# Fitting an antibody Fv to a DUF465 protein

The target is a small DUF465 domain-containing protein from Pseudomonadota. The site is a helical surface that mixes arginines, glutamines and glutamates with aliphatic patches.

Target sequence: MSLEKQSELRQQLLLLQDEHRAIECTIDEEQLNPLPDQLLMQRHKRRKLQIKEQIVNIENKLLPDIIA

Starting Fv: VH: QVQLVQSGAEVKKPGASVKVSCKASGYTFTTYEMHWVRQAPGQGLEWMGETFPEDGGTTYNEKFKGKATMTRDTSTSTAYMELSSLRSEDTAVYYCTILLNVVTSEWYWGQGTLVTVSS VL: DIVMTQTPLSLSVTPGQPASISCRSSQSLLTSNGFSSLEWYLQKPGQSPKLLIYKASNRASGVPDRFSGSGSGTGFTLKISRVEAEDVGVYYCFQELQVPPTFGGGTKLEIK

A model of the two together, with the target as the first chain:
């Protein structure tokens, strides 16, 4: 796997980590809503799980710095 | 390799039903919503709805409630969309599609299934 | 529902000339992360749609750099710096920020 591909994957990982934090905030805010939208909450929780899987999938493709 | 392979073209008479299949491979089938999009001849694209394969939950575009029924079989990694009470206006290409990477918007599309409704 | 409005409905372009396609959404597509959730697709005759641009301005893998996207919030533009014969087809803008996800009405690009 090329160094260019590794760099793209690391960038995607950072963006996915940002998305994970964003969806967690959205879920937390909606839980404080006195009239929560249960269908929307379910969709957000599904998205969070998908992001977590995408993070793991990218991490499995990354080479450790020490291993050459 | 991510793949969505749809069933073949169908010709139906008004009033009949059709069930389109979409066999998925190359990713965790249960984790991602399967979406359905239609395109009538010479027309644009319309989102019809989605199924979440893990629990079979569905969300339909209101335009297609009562017309479309979306299901799945997790043992075969296959999603289905059934169209009932077919009319000539239902003639279209029907696509299944999935989003596997939210940051790059990497959507994967089936090849499309032409459903022709004619008397 | 978020209505996506594309202009023009069709373009006839001489090869080598630029093209510009506009898309306007009825509601802001700006997300809390500062990105606009707007995609551009090209559908060539007889094919499924192919992603060109995501998050308003990022080219998808394998898309030539003559394609560029710009805009934020409710107004977006797809530009082709020099149109080639292979660029013929129908271009769609698309949002999935809200359910239902919606497409623009399409812009047909032809070569004159």
């Amino acid at each position: 796997m090329s160094l260019e591909k590794q760099s793209e994957l690391r960038q995607q990982l950072l963006l996915l980590q940002d998305e994970h934090r964003a969806i967690e905030c959205t879920i937390d805010e909606e839980q404080l809503n006195p009239l929560p939208d249960q269908l929307l909450m379910q969709r957000h929780k599904r998205r969070k799980l998908q992001i977590k899987e995408q993070i793991v999938n990218i991490e499995n493709k990354l080479l450790p710095d020490i291993i050459a | 390799q991510v793949q969505l392979v749809q069933s073949g073209a169908e010709v139906k008479k008004p009033g009949a039903s059709v069930k389109v299949s979409c066999k998925a491979s190359g990713y965790t089938f249960t984790t991602y919503e399967m979406h359905w999009v239609r395109q009538a001849p010479g027309q644009g694209l319309e989102w019809m709805g989605e199924t979440f394969p893990e629990d079979g939950g569905t969300t339909y575009n209101e335009k297609f409630k009562g017309k479309a029924t979306m299901t799945r079989d997790t043992s075969t990694s296959t999603a289905y969309m059934e169209l009932s009470s077919l009319r000539s206006e239902d003639t279209a290409v029907y696509y299944c599609t999935i989003l596997l990477n939210v940051v790059t918007s990497e959507w994967y599309w089936g090849q499309g299934t032409l459903v022709t409704v004619s008397s | 529902d978020i209505v996506m409005t594309q202009t023009p409905l069709s373009l006839s372009v001489t090869p080598g000339q630029p093209a510009s396609i506009s898309c306007r959404s009825s509601q802001s597509l700006l997300t809390s992360n500062g990105f606009s959730s707007l995609e551009w697709y090209l559908q060539k005759p007889g094919q499924s749609p192919k992603l060109l641009i995501y998050k308003a301005s990022n080219r998808a893998s394998g898309v030539p750099d003559r394609f560029s996207g710009s805009g934020s919030g409710t107004g977006f533009t797809l530009k082709i710096s020099r149109v080639e014969a292979e660029d013929v087809g129908v271009y769609y803008c698309f949002q999935e920020l809200q359910v239902p996800p919606t497409f623009g009405g399409g812009t047909k690009l032809e070569i004159k």

All complexes here are modelled, and all outcomes are predicted from them rather than measured. Binder residues carry HC (heavy chain) or LC (light chain), unlabelled residues are the target's, and numbering is sequential along each chain. Each step is made on, and compared with, the incumbent, the best design so far. Its substitutions carry forward only if it ranks better.

## The heavy chain around Gln50 and Gln54

Step 1 combines HC E33T and HC G57D. HC Glu33 hydrogen-bonds to Gln50, while HC Gly57 has no stable contact. The variant ranks worse and has no reliable pose. Threonine may be too short to reach Gln50, though either substitution could be responsible.

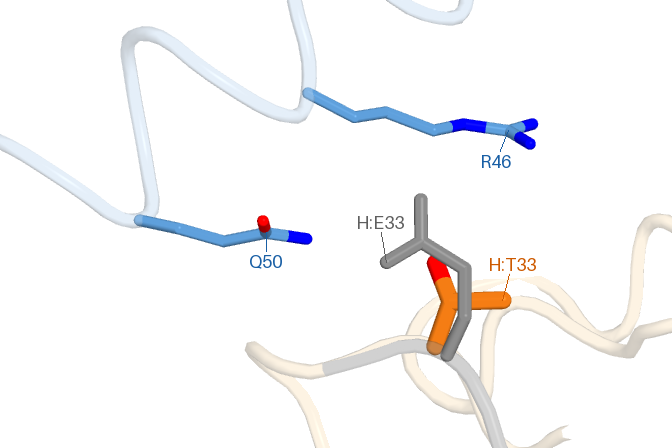
HC E33T beside Arg46 and Gln50, with the old side chain gray, the new one orange and target residues blue. The close-ups each come from a single predicted structure, whose polar contacts are dashed; a bond that most other predictions lack is treated as absent in the text.

Step 2 pairs HC E33N, at the same Gln50 partner, with HC V103I, whose valine rests against Gln12, Leu15 and Leu16. It ranks far worse, and its placement is uncertain. Asparagine gives up charge and reach, and isoleucine might crowd the valine's patch.

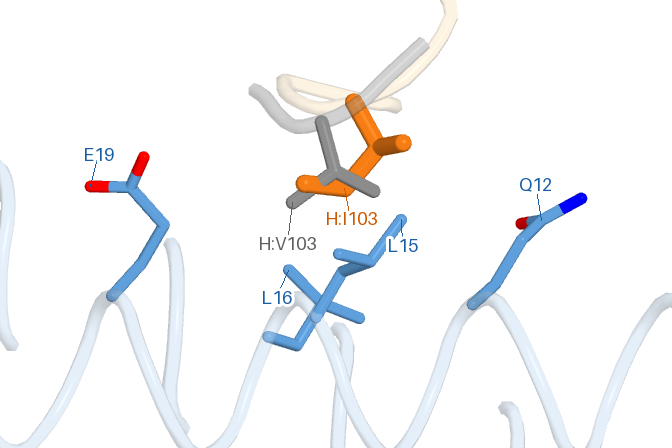
HC V103I near Gln12, Leu15, Leu16 and Glu19.

Step 3 makes HC Y32N and HC T104S. The tyrosine lies against Gln50 and Glu53, hydrogen-bonding to the latter, and the threonine touches Gln12. The result ranks far worse, with no trustworthy pose. Both side chains shrink, so lost packing is a plausible cause.

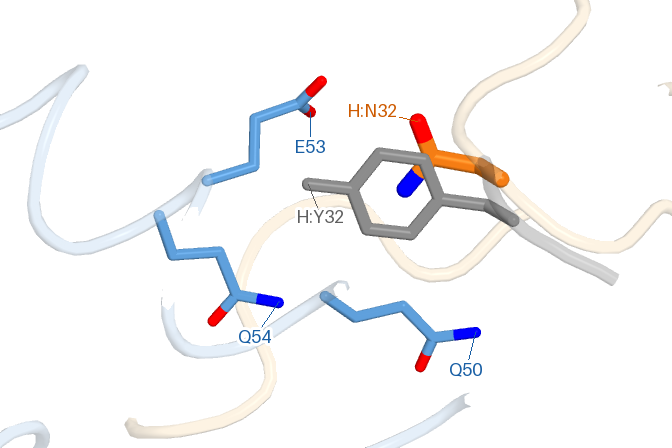
HC Y32N, laid onto the earlier pose, with Gln50, Glu53 and Gln54.

Step 4 introduces HC L100F and HC V102L in CDR-H3. Both old residues hydrogen-bond to Gln54 through their backbones, and the valine also meets Arg47. The pair ranks better and becomes the incumbent.

HC Phe100 keeps its backbone bond, while HC Leu102 trades its own for packing across Arg47, Gln50, Ile51 and Gln54. Leucine's reach probably helps it cover Ile51 and the carbon stems of the polar neighbours, although the phenylalanine may contribute too. Elsewhere, HC Thr31 gains a hydrogen bond to Glu53, HC Tyr32 gains one to Gln54, and HC Asn101 loses one to Gln12. HC Glu33 takes over the Arg46 salt bridge from HC Asp55.

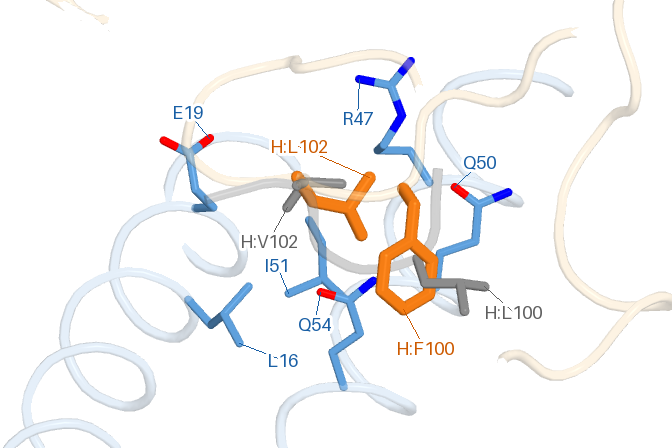
HC V102L and HC L100F with Arg47, Gln50, Ile51 and Gln54.

Step 5 tries HC E33N and HC V103I with LC L97M. The glutamate now engages both Arg46 and Gln50, the valine sits on Leu15 and Leu16, and the leucine grazes Leu40. This ranks far worse. No dependable pose emerges, but removing an acid next to Arg46 could be costly.

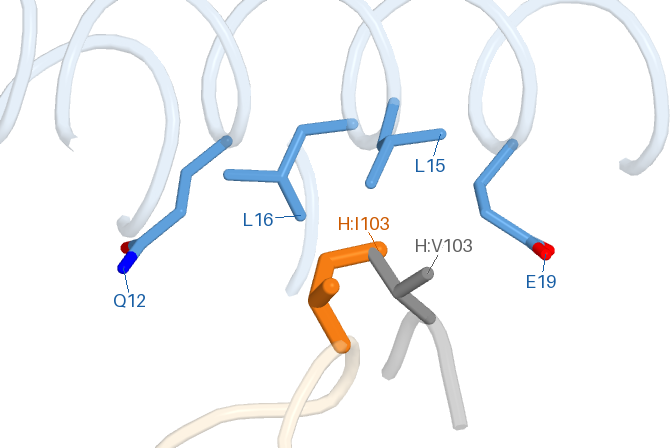
HC V103I among Gln12, Leu15, Leu16 and Glu19.

Step 6 applies HC F100L and HC L102V, reverting the two residues beside Gln54, and adds HC E54N at a position with no stable contact. The design ranks far worse. HC Leu100 retains the backbone bond, but HC Val102 reaches only Arg47 and Ile51, suggesting that reduced coverage hurts. HC Asn54 finds no partner.

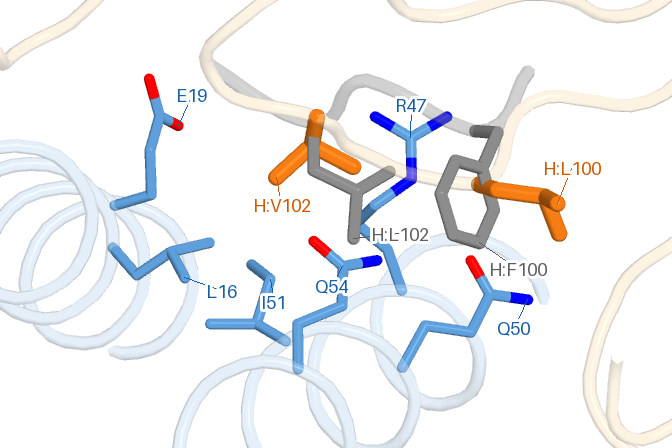
HC L102V and HC F100L facing Arg47, Gln50, Ile51 and Gln54.

Step 7 brings together HC E33D, HC F100I and LC P101Y. The glutamate pairs with Arg46 and Gln50, the phenylalanine's backbone bonds to Gln54, and the proline brushes Arg43. It ranks far worse and cannot be placed reliably. Aspartate keeps the charge but may fall short of its partners, and the other substitutions could disturb their loops.

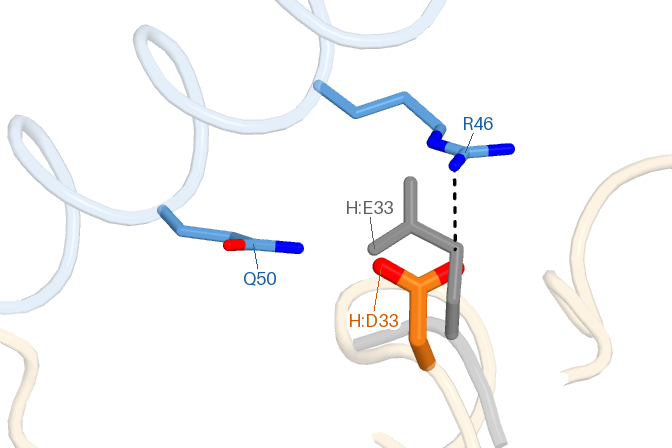
HC E33D next to Arg46 and Gln50.

In step 8, HC F100L and HC L102V, beside Gln54, accompany LC V99T, whose valine leans on Arg43. The variant ranks worse. Both HC backbones bond to Gln54, but HC Val102 packs against just Arg47 and Ile51, and LC Thr99 only skims Arg43. Several surrounding contacts return to their starting arrangement. Thinner packing is the likely cost, though the contacts do not clearly explain why step 6 falls further.

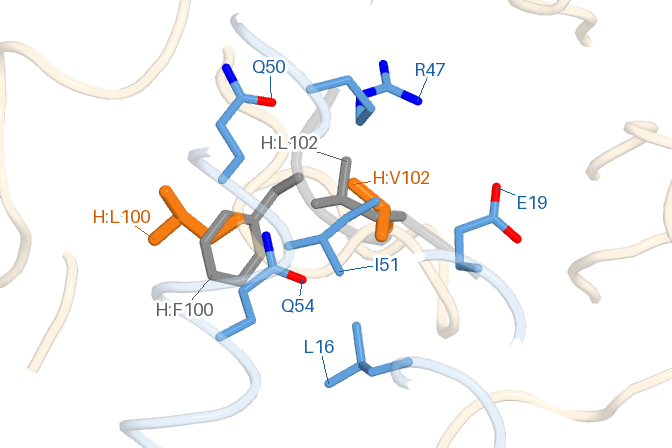
HC L102V and HC F100L alongside Arg47, Gln50, Ile51 and Gln54.

Step 9 makes HC L102Q, at the leucine spanning Arg47, Gln50, Ile51 and Gln54, and LC P101V, at the proline brushing Arg43. This ranks worse. HC Gln102 gains a backbone bond to Gln54 but leaves Arg47, LC Val101 has no steady partner, and LC Glu96 loses a salt bridge to Arg43. A polar amide may suit the surface around Ile51 less well than leucine does.

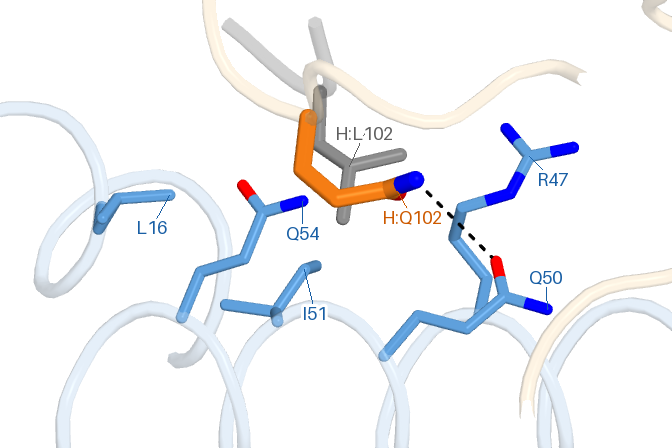
HC L102Q with Arg47, Gln50, Ile51 and Gln54.

## CDR-H1, CDR-L1 and the loops between them

Step 10 combines HC Y32K and LC N33W. The tyrosine covers Gln50 and hydrogen-bonds to Glu53 and Gln54, while the asparagine sits against Ala22. The pair ranks far worse, without a credible pose. Lysine could in principle pair with Glu53, but it lacks the flat ring, and tryptophan may be too bulky beside Ala22.

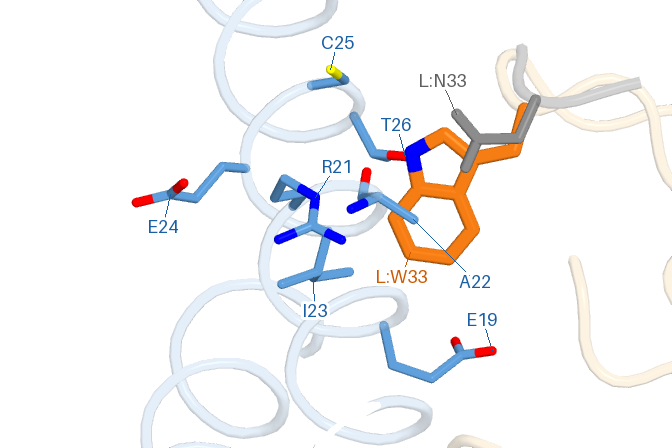
LC N33W, laid onto the earlier pose, near Glu19, Ala22, Cys25 and Thr26.

Step 11 changes the same tyrosine with HC Y32R, alongside HC F52L and LC S32G. HC Phe52 lies on Arg46, and LC Ser32 lightly touches Thr26 and Glu29. It ranks far worse. The new contacts are uncertain, but losing two aromatic faces probably weakens the modelled packing.

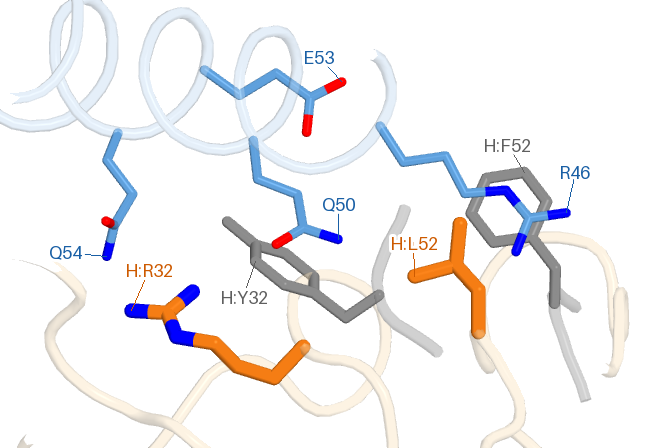
HC Y32R and HC F52L with Arg46, Gln50, Glu53 and Gln54.

Step 12 introduces HC T31N, HC L99W and HC L102V. The threonine packs against and bonds to Gln50 and Glu53, and both leucines meet Arg47, with HC Leu102 extending to Gln54. The result ranks far worse. HC Asn31 keeps the hydrogen bonds without the packing, HC Trp99 makes no stable contact, and HC Val102 merely grazes Glu19. Since that valine reaches Arg47 in other designs, the tryptophan may be displacing the loop.

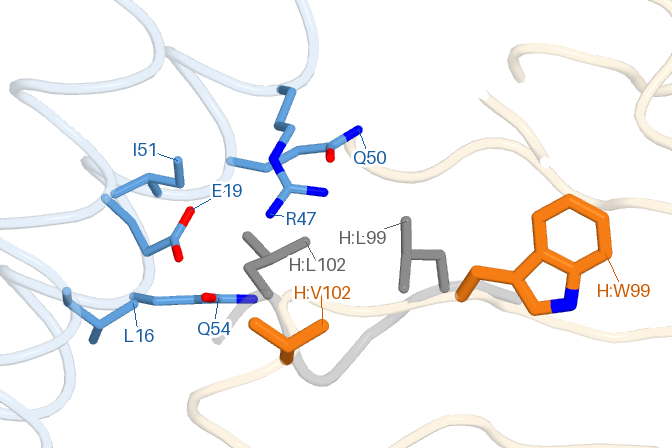
HC L102V and HC L99W near Glu19, Arg47, Gln50 and Ile51.

Step 13 pairs HC Y32I with LC N33G, replacing the tyrosine at Gln50, Glu53 and Gln54 and the asparagine at Ala22. It ranks far worse and yields no convincing pose. Isoleucine cannot supply tyrosine's side-chain hydrogen bonds, and glycine may loosen CDR-L1.

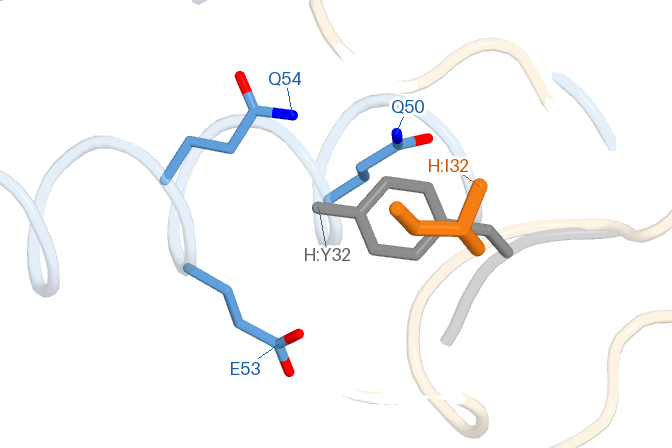
HC Y32I beside Gln50, Glu53 and Gln54.

Step 14 makes LC S32L and LC E96D. The serine skims Thr26 and Glu29, and the glutamate forms salt bridges with Arg43 and Arg47. The variant ranks about the same, so the incumbent stays. LC Leu32 now rests on Glu29, while the shorter LC Asp96 reaches only Arg43. The gain and loss may cancel, or neither may matter much.

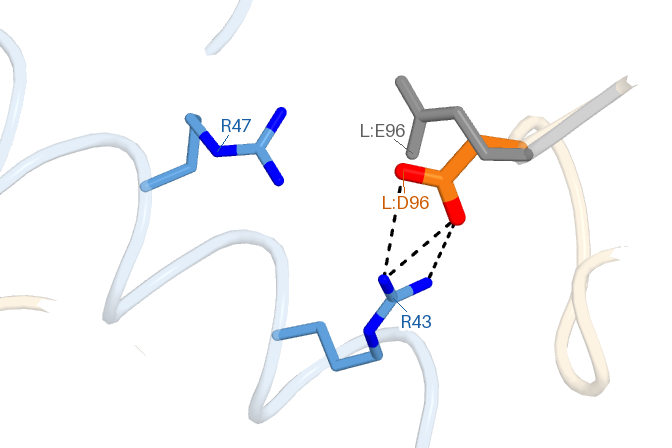
LC E96D with Arg43 and Arg47.

Step 15 tries HC E33S, HC L99Y and LC N33I. The glutamate engages Arg46 and Gln50, the leucine touches Arg47, and the asparagine meets Ala22. This ranks far worse, leaving the pose unresolved. It echoes earlier results with a shorter HC residue 33 or a bulkier HC residue 99, though neither effect is isolated.

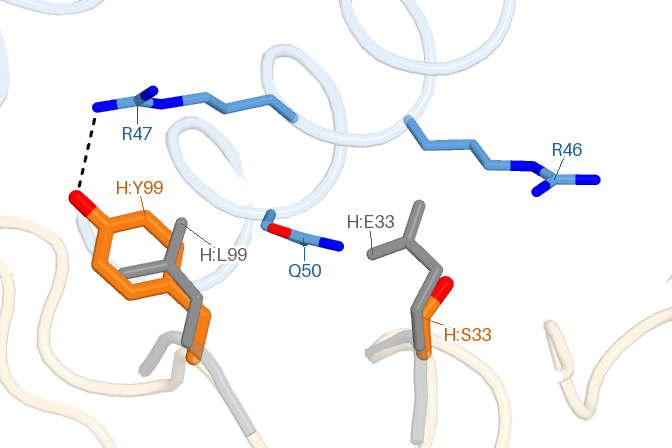
HC E33S and HC L99Y near Arg46, Arg47 and Gln50.

Step 16 combines HC T31I, at the threonine bonded to Gln50 and Glu53, with LC S32V, at the serine skimming Thr26 and Glu29. It ranks better, and both substitutions carry forward. HC Ile31 gives up the Glu53 hydrogen bond, keeps the backbone bond to Gln50 and packs against Leu49 and Glu53. LC Val32 only brushes Thr26. The new hydrophobic contact with Leu49 is a plausible explanation, but the valine could share the credit.

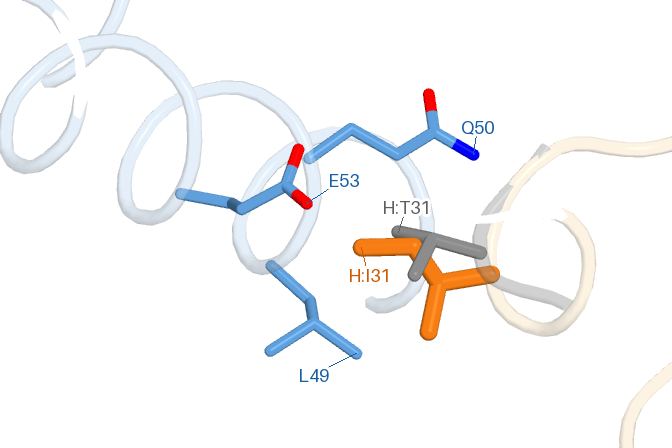
HC T31I with Leu49, Gln50 and Glu53.

## CDR-H2 and CDR-L3 at Arg43 and Arg46

Step 17 makes HC F52W, HC G57D and LC V99I. The phenylalanine lies on Arg46, the glycine has no steady partner, and the valine touches Arg43. The design ranks better and becomes the incumbent.

HC Trp52 covers Leu49 as well as Arg46, HC Asp57 forms a salt bridge with Arg46, and LC Ile99 reaches Leu39 and Leu40 while keeping Arg43. The larger side chains seem to extend existing contacts onto nearby leucines. HC G57D also appears in step 1, so that loss may have come from HC E33T or from the different surroundings.

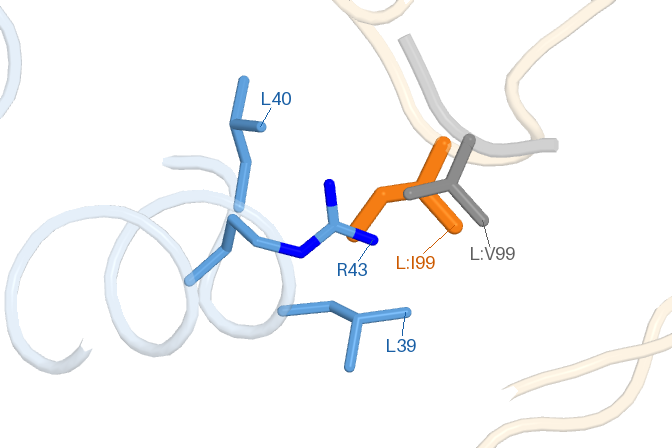
LC V99I against Leu39, Leu40 and Arg43.

## The whole interface

The step 17 design is the best overall. It ranks far better than the start, and its interface is predicted with confidence. It carries HC T31I, F52W, G57D, L100F and V102L, plus LC S32V and V99I.

Final Fv: VH: QVQLVQSGAEVKKPGASVKVSCKASGYTFTIYEMHWVRQAPGQGLEWMGETWPEDGDTTYNEKFKGKATMTRDTSTSTAYMELSSLRSEDTAVYYCTILFNLVTSEWYWGQGTLVTVSS VL: DIVMTQTPLSLSVTPGQPASISCRSSQSLLTVNGFSSLEWYLQKPGQSPKLLIYKASNRASGVPDRFSGSGSGTGFTLKISRVEAEDVGVYYCFQELQIPPTFGGGTKLEIK

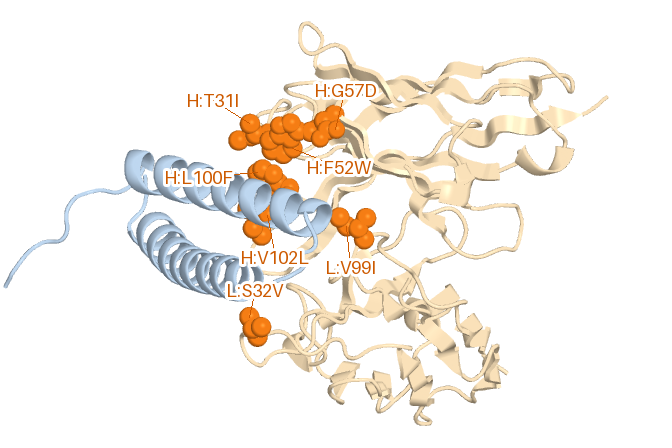
The final complex, with the target pale blue, the binder pale orange and side chains that differ from the start as orange spheres.

Every step changes several residues, so preferences at single positions are inferences. Around Gln50, Glu53 and Gln54, the predictions favor keeping the ring and hydroxyl of HC Tyr32, the long acid of HC Glu33 and the backbone bond from HC Phe100. Beside these, they favor aliphatic packing, with HC Leu102 across Arg47 and Ile51, HC Leu99 on Arg47, and HC Val103 on Leu15 and Leu16.

The favored model also matches charges: HC Glu50 with Arg43, LC Glu96 with Arg43 and Arg47, HC Asp57 with Arg46, and LC Lys55 with Glu19. Hydrophobic side chains widen the contact, with HC Ile31 and HC Trp52 on Leu49, LC Ile99 on Leu39 and Leu40, and LC Val32 on Cys25, Thr26 and Glu29. The small, polar LC Asn33 bonds to Ala22 and Thr26.

The predictions argue against replacing HC Tyr32 or LC Asn33, shortening HC Glu33, putting a large aromatic at HC position 99, or making HC position 102 smaller or polar. They favor preserving the polar centre while extending nonpolar packing around it.